The binder covers a mostly helical surface on the PCI domain of COP9 signalosome complex subunit 1 from Caenorhabditis elegans, where aromatic and aliphatic side chains mix with polar ones. All structures and binding outcomes here come from a structure prediction model, and none is measured.

The target sequence: TILQIKTECLQSKWFVTSSDLGIYGMLSAMATMSRADLKLQVSGNGTFRKLLESEPQLIELLGSYTSSRFGRCFEIMRSVKPRLLLDPFISRNVDELFEKIRQKCVLQYLQPYSTIKMATMAEAVGMSSAELQLSLLELIEQKHVSLKIDQNEGIVRILDERD

The starting design, a 65-residue minibinder: SRREYFEALKEALFPYPPFLVIAFVAALYPSLDPDEREEMLAAVREVAEEAGDPDLYRRVRRALQ

In silico complex, binder last:
């Protein structure tokens, strides 16, 4: 459905396409919903998928996330970001949405490990080692994960997260 | 304008299924001014009323805690 924003006087007209609704919805869902809920409620929802029929990159973004192909997730997010910056309302929240999605990718990658090489993880998620280290430190500060970074050995050790 | 775009975002809630209304509002709410927050919540009440889904407003409020 195409929404046309009524313009008062001499202001430029805006309209929001079905594709825009799908993009906003997909990013919002990925930023706020668990991976399990995304699989159950979003992947099979025909109404929502119809909003994305002209946006195969966004369909691939969700699939890459649920299949743990996080490097591809980051690539797609970088490619769609310029279009989101044209949206004066969402553009204020774009970096926050992407950061939440990036954090979920990092957390999901860590789940099956107790120890992992920093370089291996950085390559897998498509970050530099410096970017990954900053992301991990931020997750520790926010109490999303308990882990220890051994810079001398280049190792991440995931600690017991129960409590 | 910002006001015109905000009005369009409120209208965007109507085609969304309930889980997406919750996610969309939760994602945008931190960036809204106080008046916009009140208007967005009023829009959620309208969506809930139109859909016959009285639980929707409560679920949105819980997601915003």
């Amino acid at each position: 459905t195409i929404l046309q924003i009524k313009t008062e006087c001499l202001q430029s007209k805006w309209f929001v396409t079905s594709s825009d609704l799908g993009i906003y919805g997909m990013l919002s869902a990925m930023a706020t919903m668990s991976r399990a809920d995304l699989k159950l409620q979003v992947s099979g929802n025909g109404t929502f998928r119809k909003l994305l029929e002209s946006e195969p990159q966004l369909i691939e973004l969700l699939g890459s996330y649920t299949s743990s192909r996080f490097g591809r997730c980051f690539e797609i997010m970088r490619s769609v970001k310029p279009r989101l910056l044209l949206d004066p309302f969402i553009s204020r929240n774009v970096d926050e949405l992407f950061e939440k999605i990036r954090q979920k990718c990092v957390l999901q990658y860590l789940q099956p490990y107790s120890t992992i090489k920093m370089a291996t993880m950085a390559e897998a998620v498509g970050m530099s080692s410096a970017e990954l280290q900053l992301s991990l430190l931020e997750l520790i500060e926010q109490k999303h994960v308990s882990l220890k970074i051994d810079q001398n050995e280049g190792i991440v050790r995931i600690l017991d997260e129960r409590d | 304008s910002r006001r015109e775009y905000f009005e369009a975002l409120k209208e965007a809630l109507f085609p969304y299924p309930p889980f997406l209304v919750i996610a969309f509002v939760a994602a945008l709410y931190p960036s809204l001014d106080p008046d916009e927050r009140e208007e967005m919540l009023a829009a959620v009440r309208e969506v809930a009323e139109e859909a016959g889904d009285p639980d929707l407003y409560r679920r949105v409020r819980r997601a915003l805690q």

The binder's first helix lies against target W14, Y24 and the loop around F89. The following binder loop reaches target L21 and L51, and the second helix runs across target G25, S28, A29 and M33. Each trial mutates the parent, meaning the best design so far.

Does F19S with F24D help or hurt? It is predicted to hurt badly. In the binder's second helix, F19 rests against target M33, Q41 and N45, and F24 against target Y24. With serine and aspartate there, the binder cannot be placed reliably, plausibly because small polar groups leave nonpolar surface uncovered.

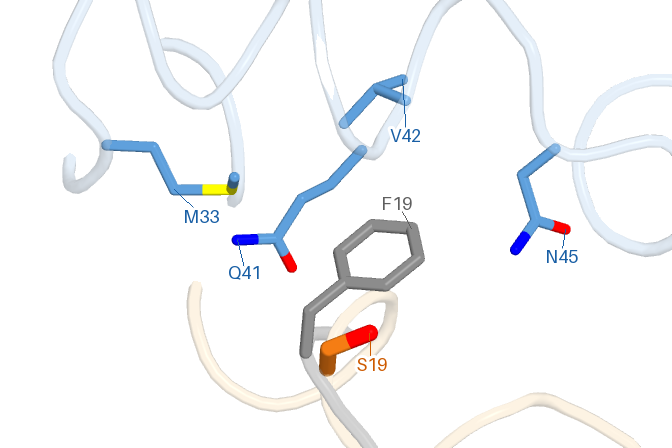
F19S, overlaid on the parent's pose near target M33, Q41 and N45, with the old side chain gray, the new one orange and target residues blue. Here and below, any dashes link polar atoms that lie close in one sampled model; the text counts only contacts that most of the models share.

Would Y5V and F6V help or hurt the interaction? Hurt, by prediction. Both first-helix rings touch target F89, and binder Y5 also hydrogen bonds to target Y24 and D87. Valine has neither their reach nor a hydroxyl, which may explain why the variant's position is uncertain.

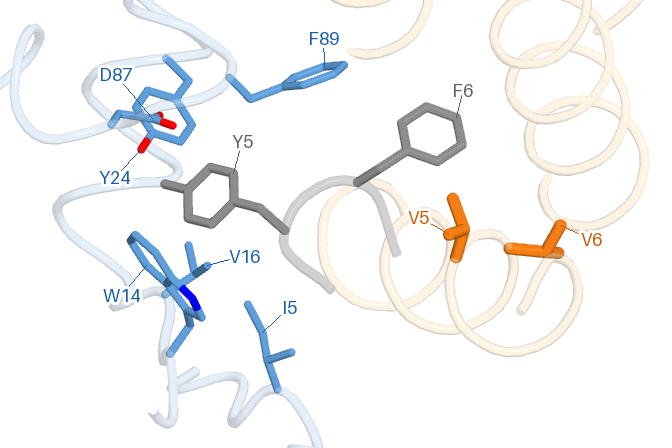
Y5V and F6V, overlaid on the parent's pose near target W14, Y24, D87 and F89.

Relative to the parent, would A8R with P15G be expected to raise or lower binding? Raise it, most likely, and by a lot. In the first helix, A8 only grazes target V16, whereas arginine's long chain lies against V16 and F89. Binder position 15 makes only glancing contact before and after. The binder shifts, bringing its Y16 against target G25 and its L28 against target N93, while its Y5 leaves target W14. Arginine's reach is a plausible cause, but neither mutation is tested alone. Both carry forward.

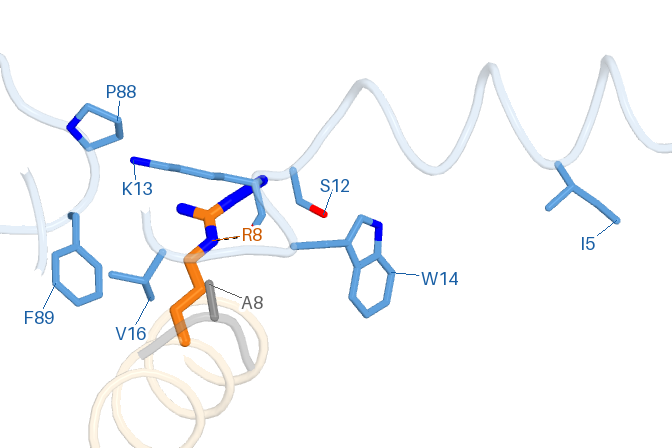
A8R beside target W14, V16 and F89.

Would L9I with Y16F tighten or loosen the grip on the target? Loosen it greatly, the prediction says. Isoleucine in the first helix keeps leucine's contacts with target Y24 and F89. In the binder's loop, F16 still meets target L21 and L51 but loses tyrosine's hydrogen bonds to the backbone of L21 and G25, and the pose shifts. The missing hydroxyl is the likelier cause.

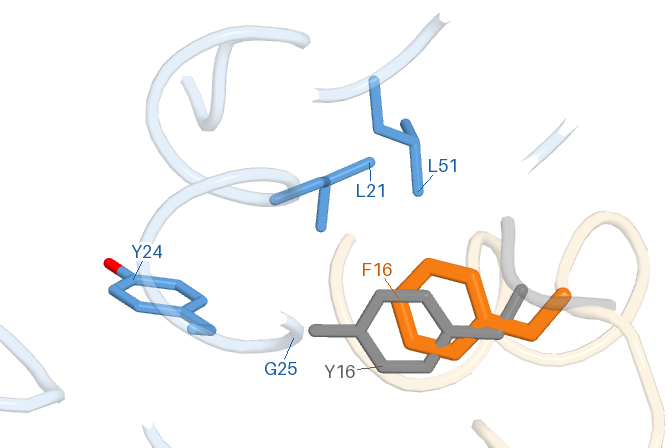
Y16F beside target L21, G25 and L51.

Does S1V with L20F help or hurt? It hurts predicted binding severely. Binder S1, at the chain's tip, only brushes target R92, while L20 in the second helix nestles against target G25 and F48. No dependable placement emerges, perhaps because a rigid ring overfills the space that leucine occupies.

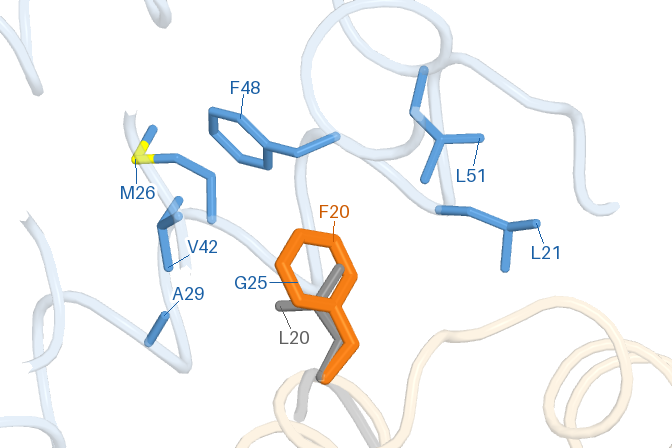
L20F among target G25, A29 and F48.

Would Y16F with D55E help or hurt the interaction? Hurt, by a wide computed margin. Binder position 55, in the fourth helix, has no lasting target contact either way. F16 loses the backbone hydrogen bonds and only skims target L21 and L51 as the binder shifts, again implicating the hydroxyl.

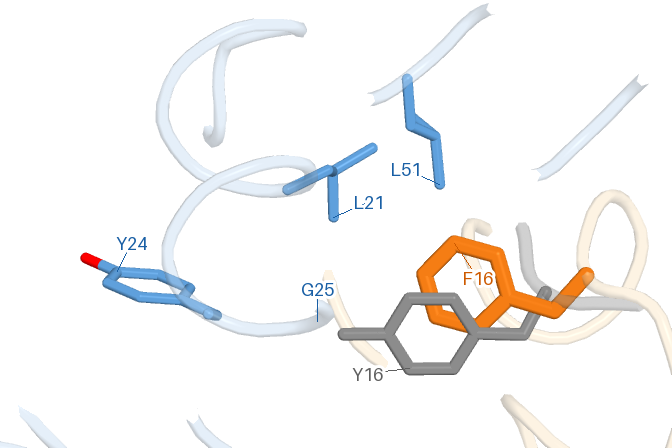
Y16F near target L21, Y24, G25 and L51.

Would K10R with Y16F be expected to raise or lower binding? Lower it sharply, most likely. Neither lysine nor arginine at this first-helix position engages the target steadily. The binder moves, and its F16, unable to hydrogen bond like tyrosine, merely grazes target L21, T47 and L51.

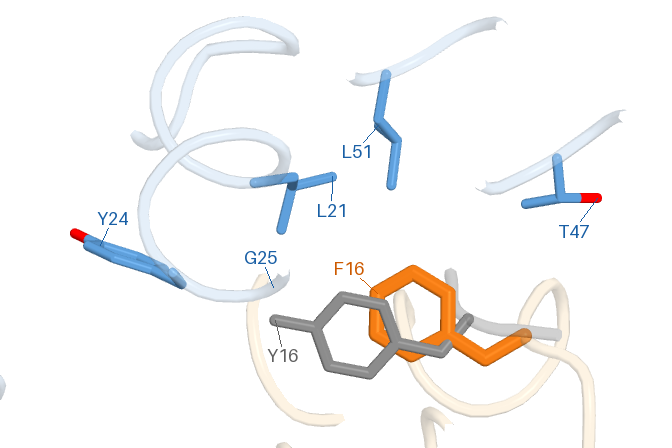
Y16F near target L21, G25, T47 and L51.

Would E7D with Y16F tighten or loosen the grip? Loosen it considerably, as modelled. Neither acid at position 7 in the first helix holds a target contact, and F16 retains only its packing against target L21. Y16F has now fared poorly with several different partners, which suggests that the hydroxyl anchors the loop.

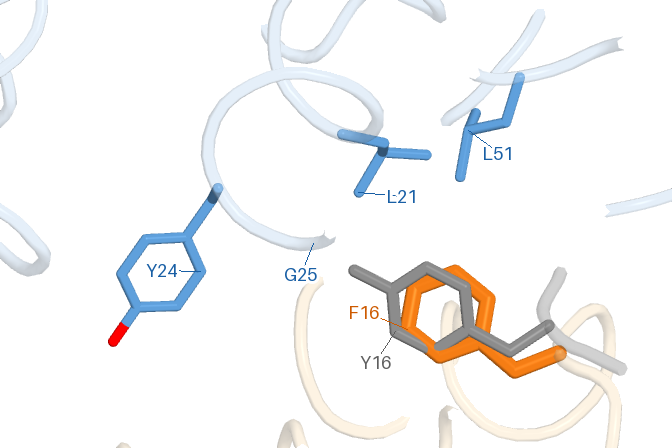
Y16F with target L21, Y24 and G25.

Does Y16L with F19Y help or hurt? It hurts a great deal in the prediction, leaving no trustworthy pose. Leucine cannot supply tyrosine's hydrogen bonds to the target backbone, while Y19 adds a polar group where phenylalanine meets target M33, Q41, N45 and F48. Either could contribute.

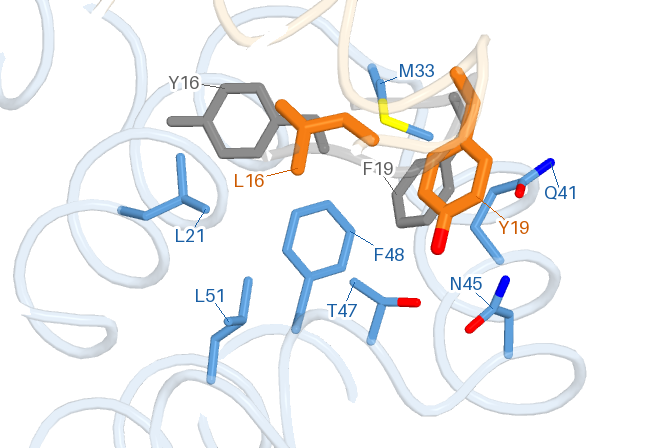
Y16L and F19Y near target L21, M33, Q41 and F48.

Would Y16A with A23G help or hurt the interaction? Hurt, and heavily, by computation. Alanine removes the loop's ring and hydroxyl from beside target L21 and G25. Glycine removes the methyl that touches target A29 and M33, and may also destabilize the second helix. The binder's placement becomes unclear.

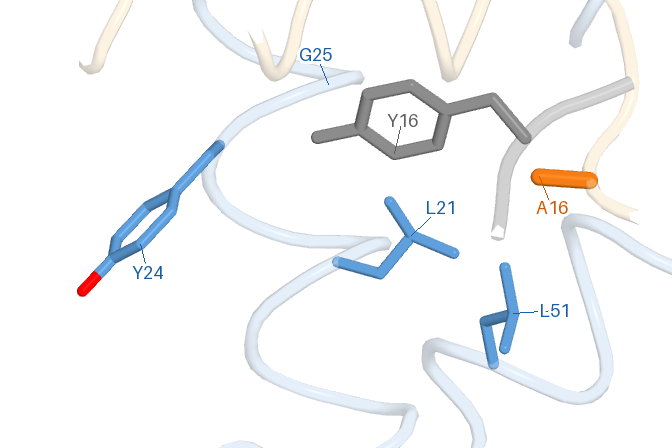
Y16A beside target L21, G25 and L51.

Would E4A with F24A be expected to raise or lower binding? Most likely lower it, by a large amount. Position 4 in the first helix makes no steady contact either way. Binder F24 lies against target Y24 and S28, whereas alanine scarcely reaches S28, and the pose shifts. The lost ring probably matters more.

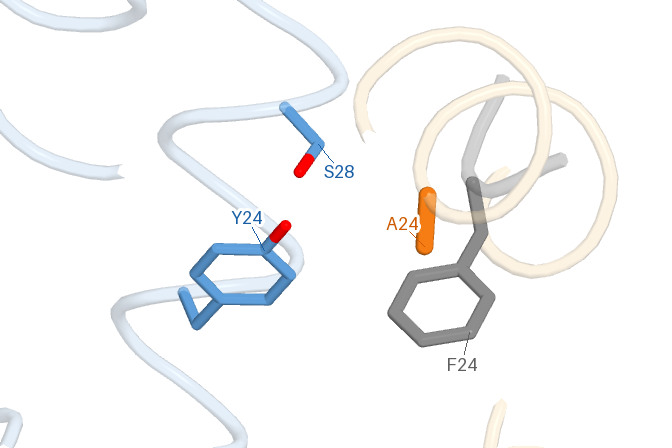
F24A opposite target Y24 and S28.

Would F24I with L28K tighten or loosen the grip? The modelled grip loosens greatly, and no clear pose remains. Isoleucine replaces the flat ring against target Y24 and S28. Further along the second helix, lysine puts a charge where leucine touches target N93. Poorer fit and a partly buried charge are both possible causes.

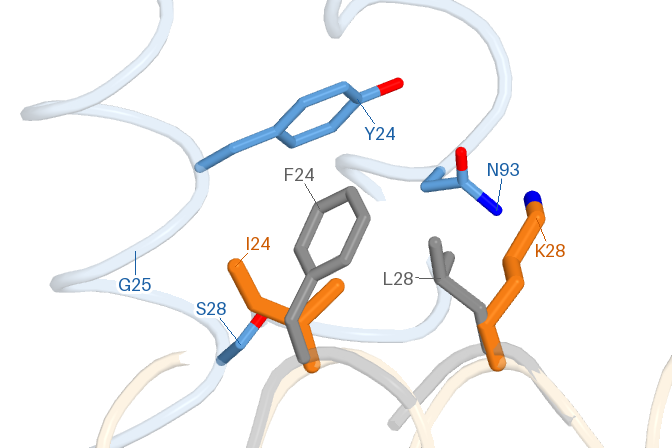
F24I and L28K, overlaid on the parent's pose near target Y24, S28 and N93.

Does Y5K with F24Y help or hurt? It is predicted to hurt badly. The parent's Y5 hydrogen bonds to target Y24 and N93 and leans on F89 and R92, a role that flexible lysine may not fill. The new hydroxyl at binder position 24 could also crowd target Y24 or S28. With no reliable pose, the cause stays open.

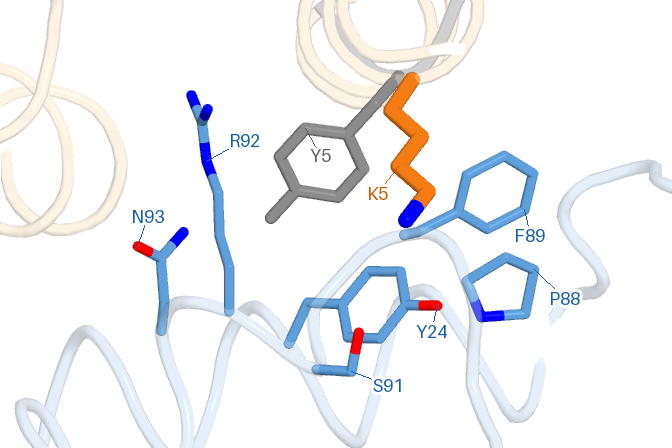
Y5K near target Y24, F89, R92 and N93.

Would A27Y with S31Y help or hurt the interaction? Hurt, with a large predicted loss. In the second helix, Y27 trades alanine's contact with target S28 for I90 and L97. Binder S31 only brushes target N93 and E96, whereas Y31 presses against the former and hydrogen bonds to the latter. These gains do not explain the result, though the bulk may displace the binder, whose Y5 loses target R92 and N93.

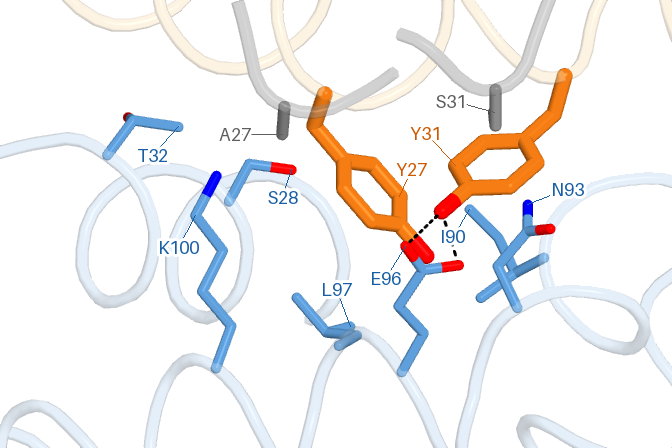
A27Y and S31Y near target S28, I90, N93, E96 and L97.

Would R8H with F24H be expected to raise or lower binding? Lower it steeply, in all likelihood. Histidine may lack arginine's reach toward target V16 and F89, and it offers target Y24 a smaller, more polar ring than phenylalanine. The variant cannot be positioned with confidence.

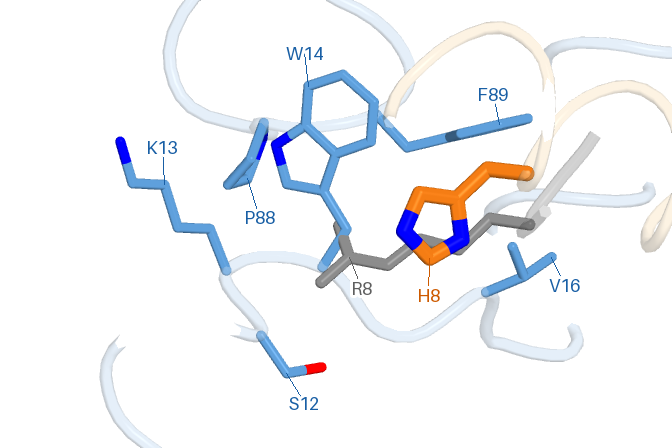
R8H near target W14, V16 and F89.

Would Y5F with F19Y tighten or loosen the grip? Loosen it greatly, according to the prediction. Binder F5 touches target W14, V16 and F89 but forfeits the hydrogen bonds to Y24 and N93. Binder Y19 keeps target M33 and Q41 but loses N45 and F48. The shifted pose also breaks binder Y16's bond to target G25, so several losses may combine.

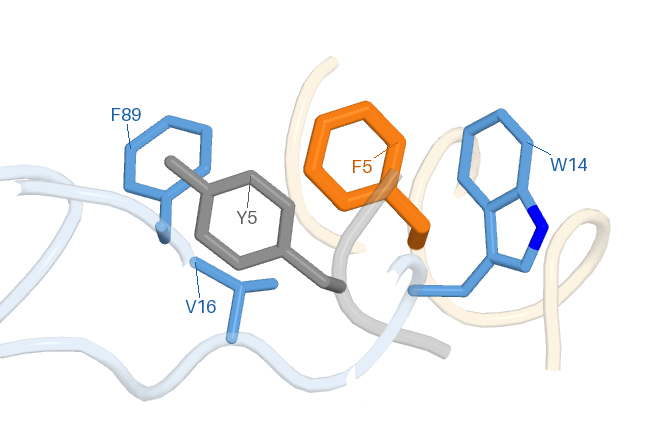
Y5F, with the parent overlaid on the new pose, near target W14, V16 and F89.

Does R8D with F24K help or hurt? It hurts computed binding severely and leaves the pose unresolved. Aspartate is probably too short and polar to lie along target V16 and F89 as arginine does, and lysine brings a charge where a ring meets target Y24.

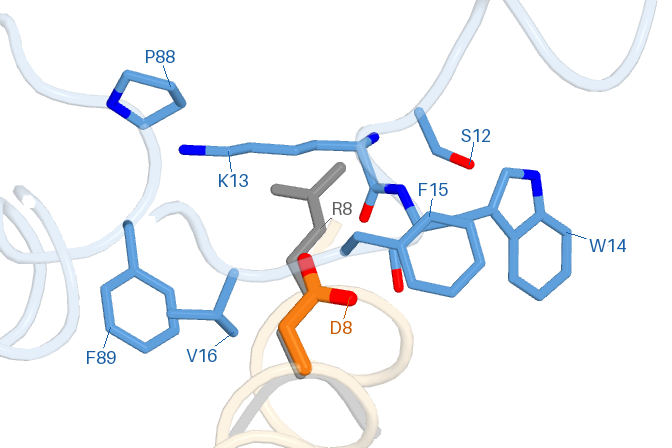
R8D, overlaid on the parent's pose near target W14, V16 and F89.

Would E7D with L9I help or hurt the interaction? Help, the prediction says. Binder position 7 still has no steady contact, while I9 adds target V16 to leucine's partners, Y24 and F89. As the binder shifts, its Y5 gains target V16 and a hydrogen bond to D20 but gives up R92 and N93, and its R8 leaves target F89. Isoleucine's branching may suit this patch, though its effect is not isolated. Both mutations carry forward. Each fares poorly when paired with Y16F, further implicating that mutation.

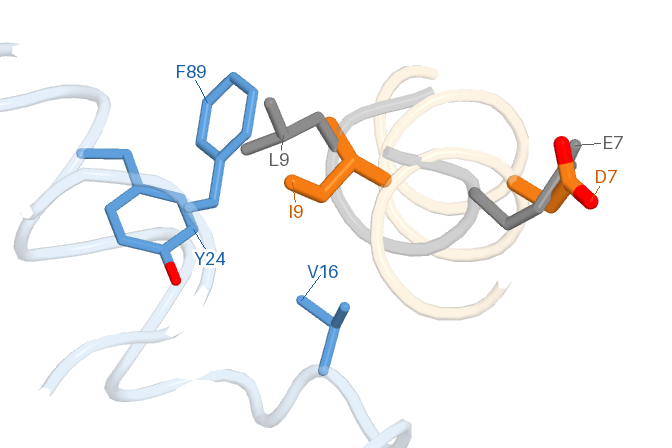
E7D and L9I, with the parent overlaid on the new pose and target V16, Y24 and F89 drawn.

Relative to this new parent, would I9V with F19Y be expected to raise or lower binding? Lower it, most likely. The shorter valine keeps target F89 but loses V16 and Y24. Binder Y19 gains a hydrogen bond to the backbone of target Q41 yet loses N45 and F48, and binder Y5 loses its bonds to target D20 and Y24. The new bond apparently cannot offset these losses.

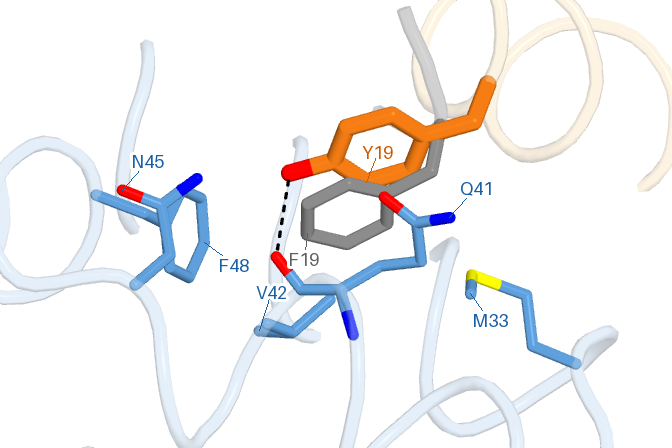
F19Y near target M33, Q41, N45 and F48.

The best design overall carries E7D, A8R, L9I and P15G. It is predicted to bind far better than the start, with a confidently modelled interface.

Its sequence: SRREYFDRIKEALFGYPPFLVIAFVAALYPSLDPDEREEMLAAVREVAEEAGDPDLYRRVRRALQ

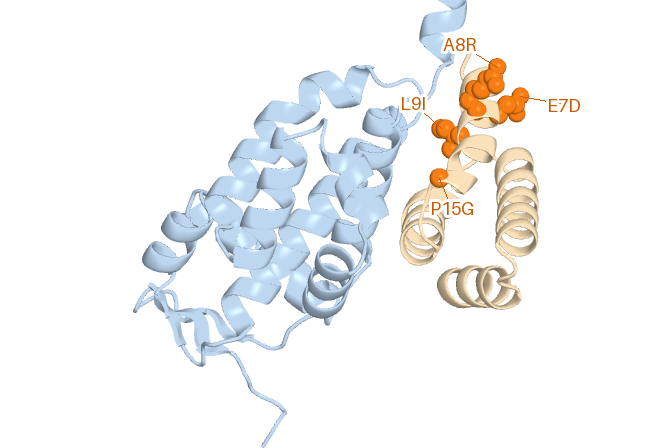
The final complex, with the target pale blue, the binder pale orange and the side chains that differ from the start as orange spheres.

The predictions favor a binder that combines nonpolar packing with well-placed tyrosine hydroxyls. Binder Y16 bonds to the backbone of target L21 and G25, and has the strongest support. Binder Y5 bonds to target D20 and Y24 while its ring lies among W14, V16 and F89. Nearby, the favored design has a long arginine at position 8 and isoleucine at position 9, both reaching target V16.

Along the second helix, the predictions favor phenylalanine at 19 for target M33 and F48, leucine at 20 for target G25 and F48, and phenylalanine at 24 for target Y24, with alanines at 23 and 27 and leucine at 28. They disfavor removing either tyrosine hydroxyl, adding one at 19, putting small or polar residues at 24, and adding bulk at 20, 27 or 31. Because every trial pairs mutations, each single-position preference remains an inference.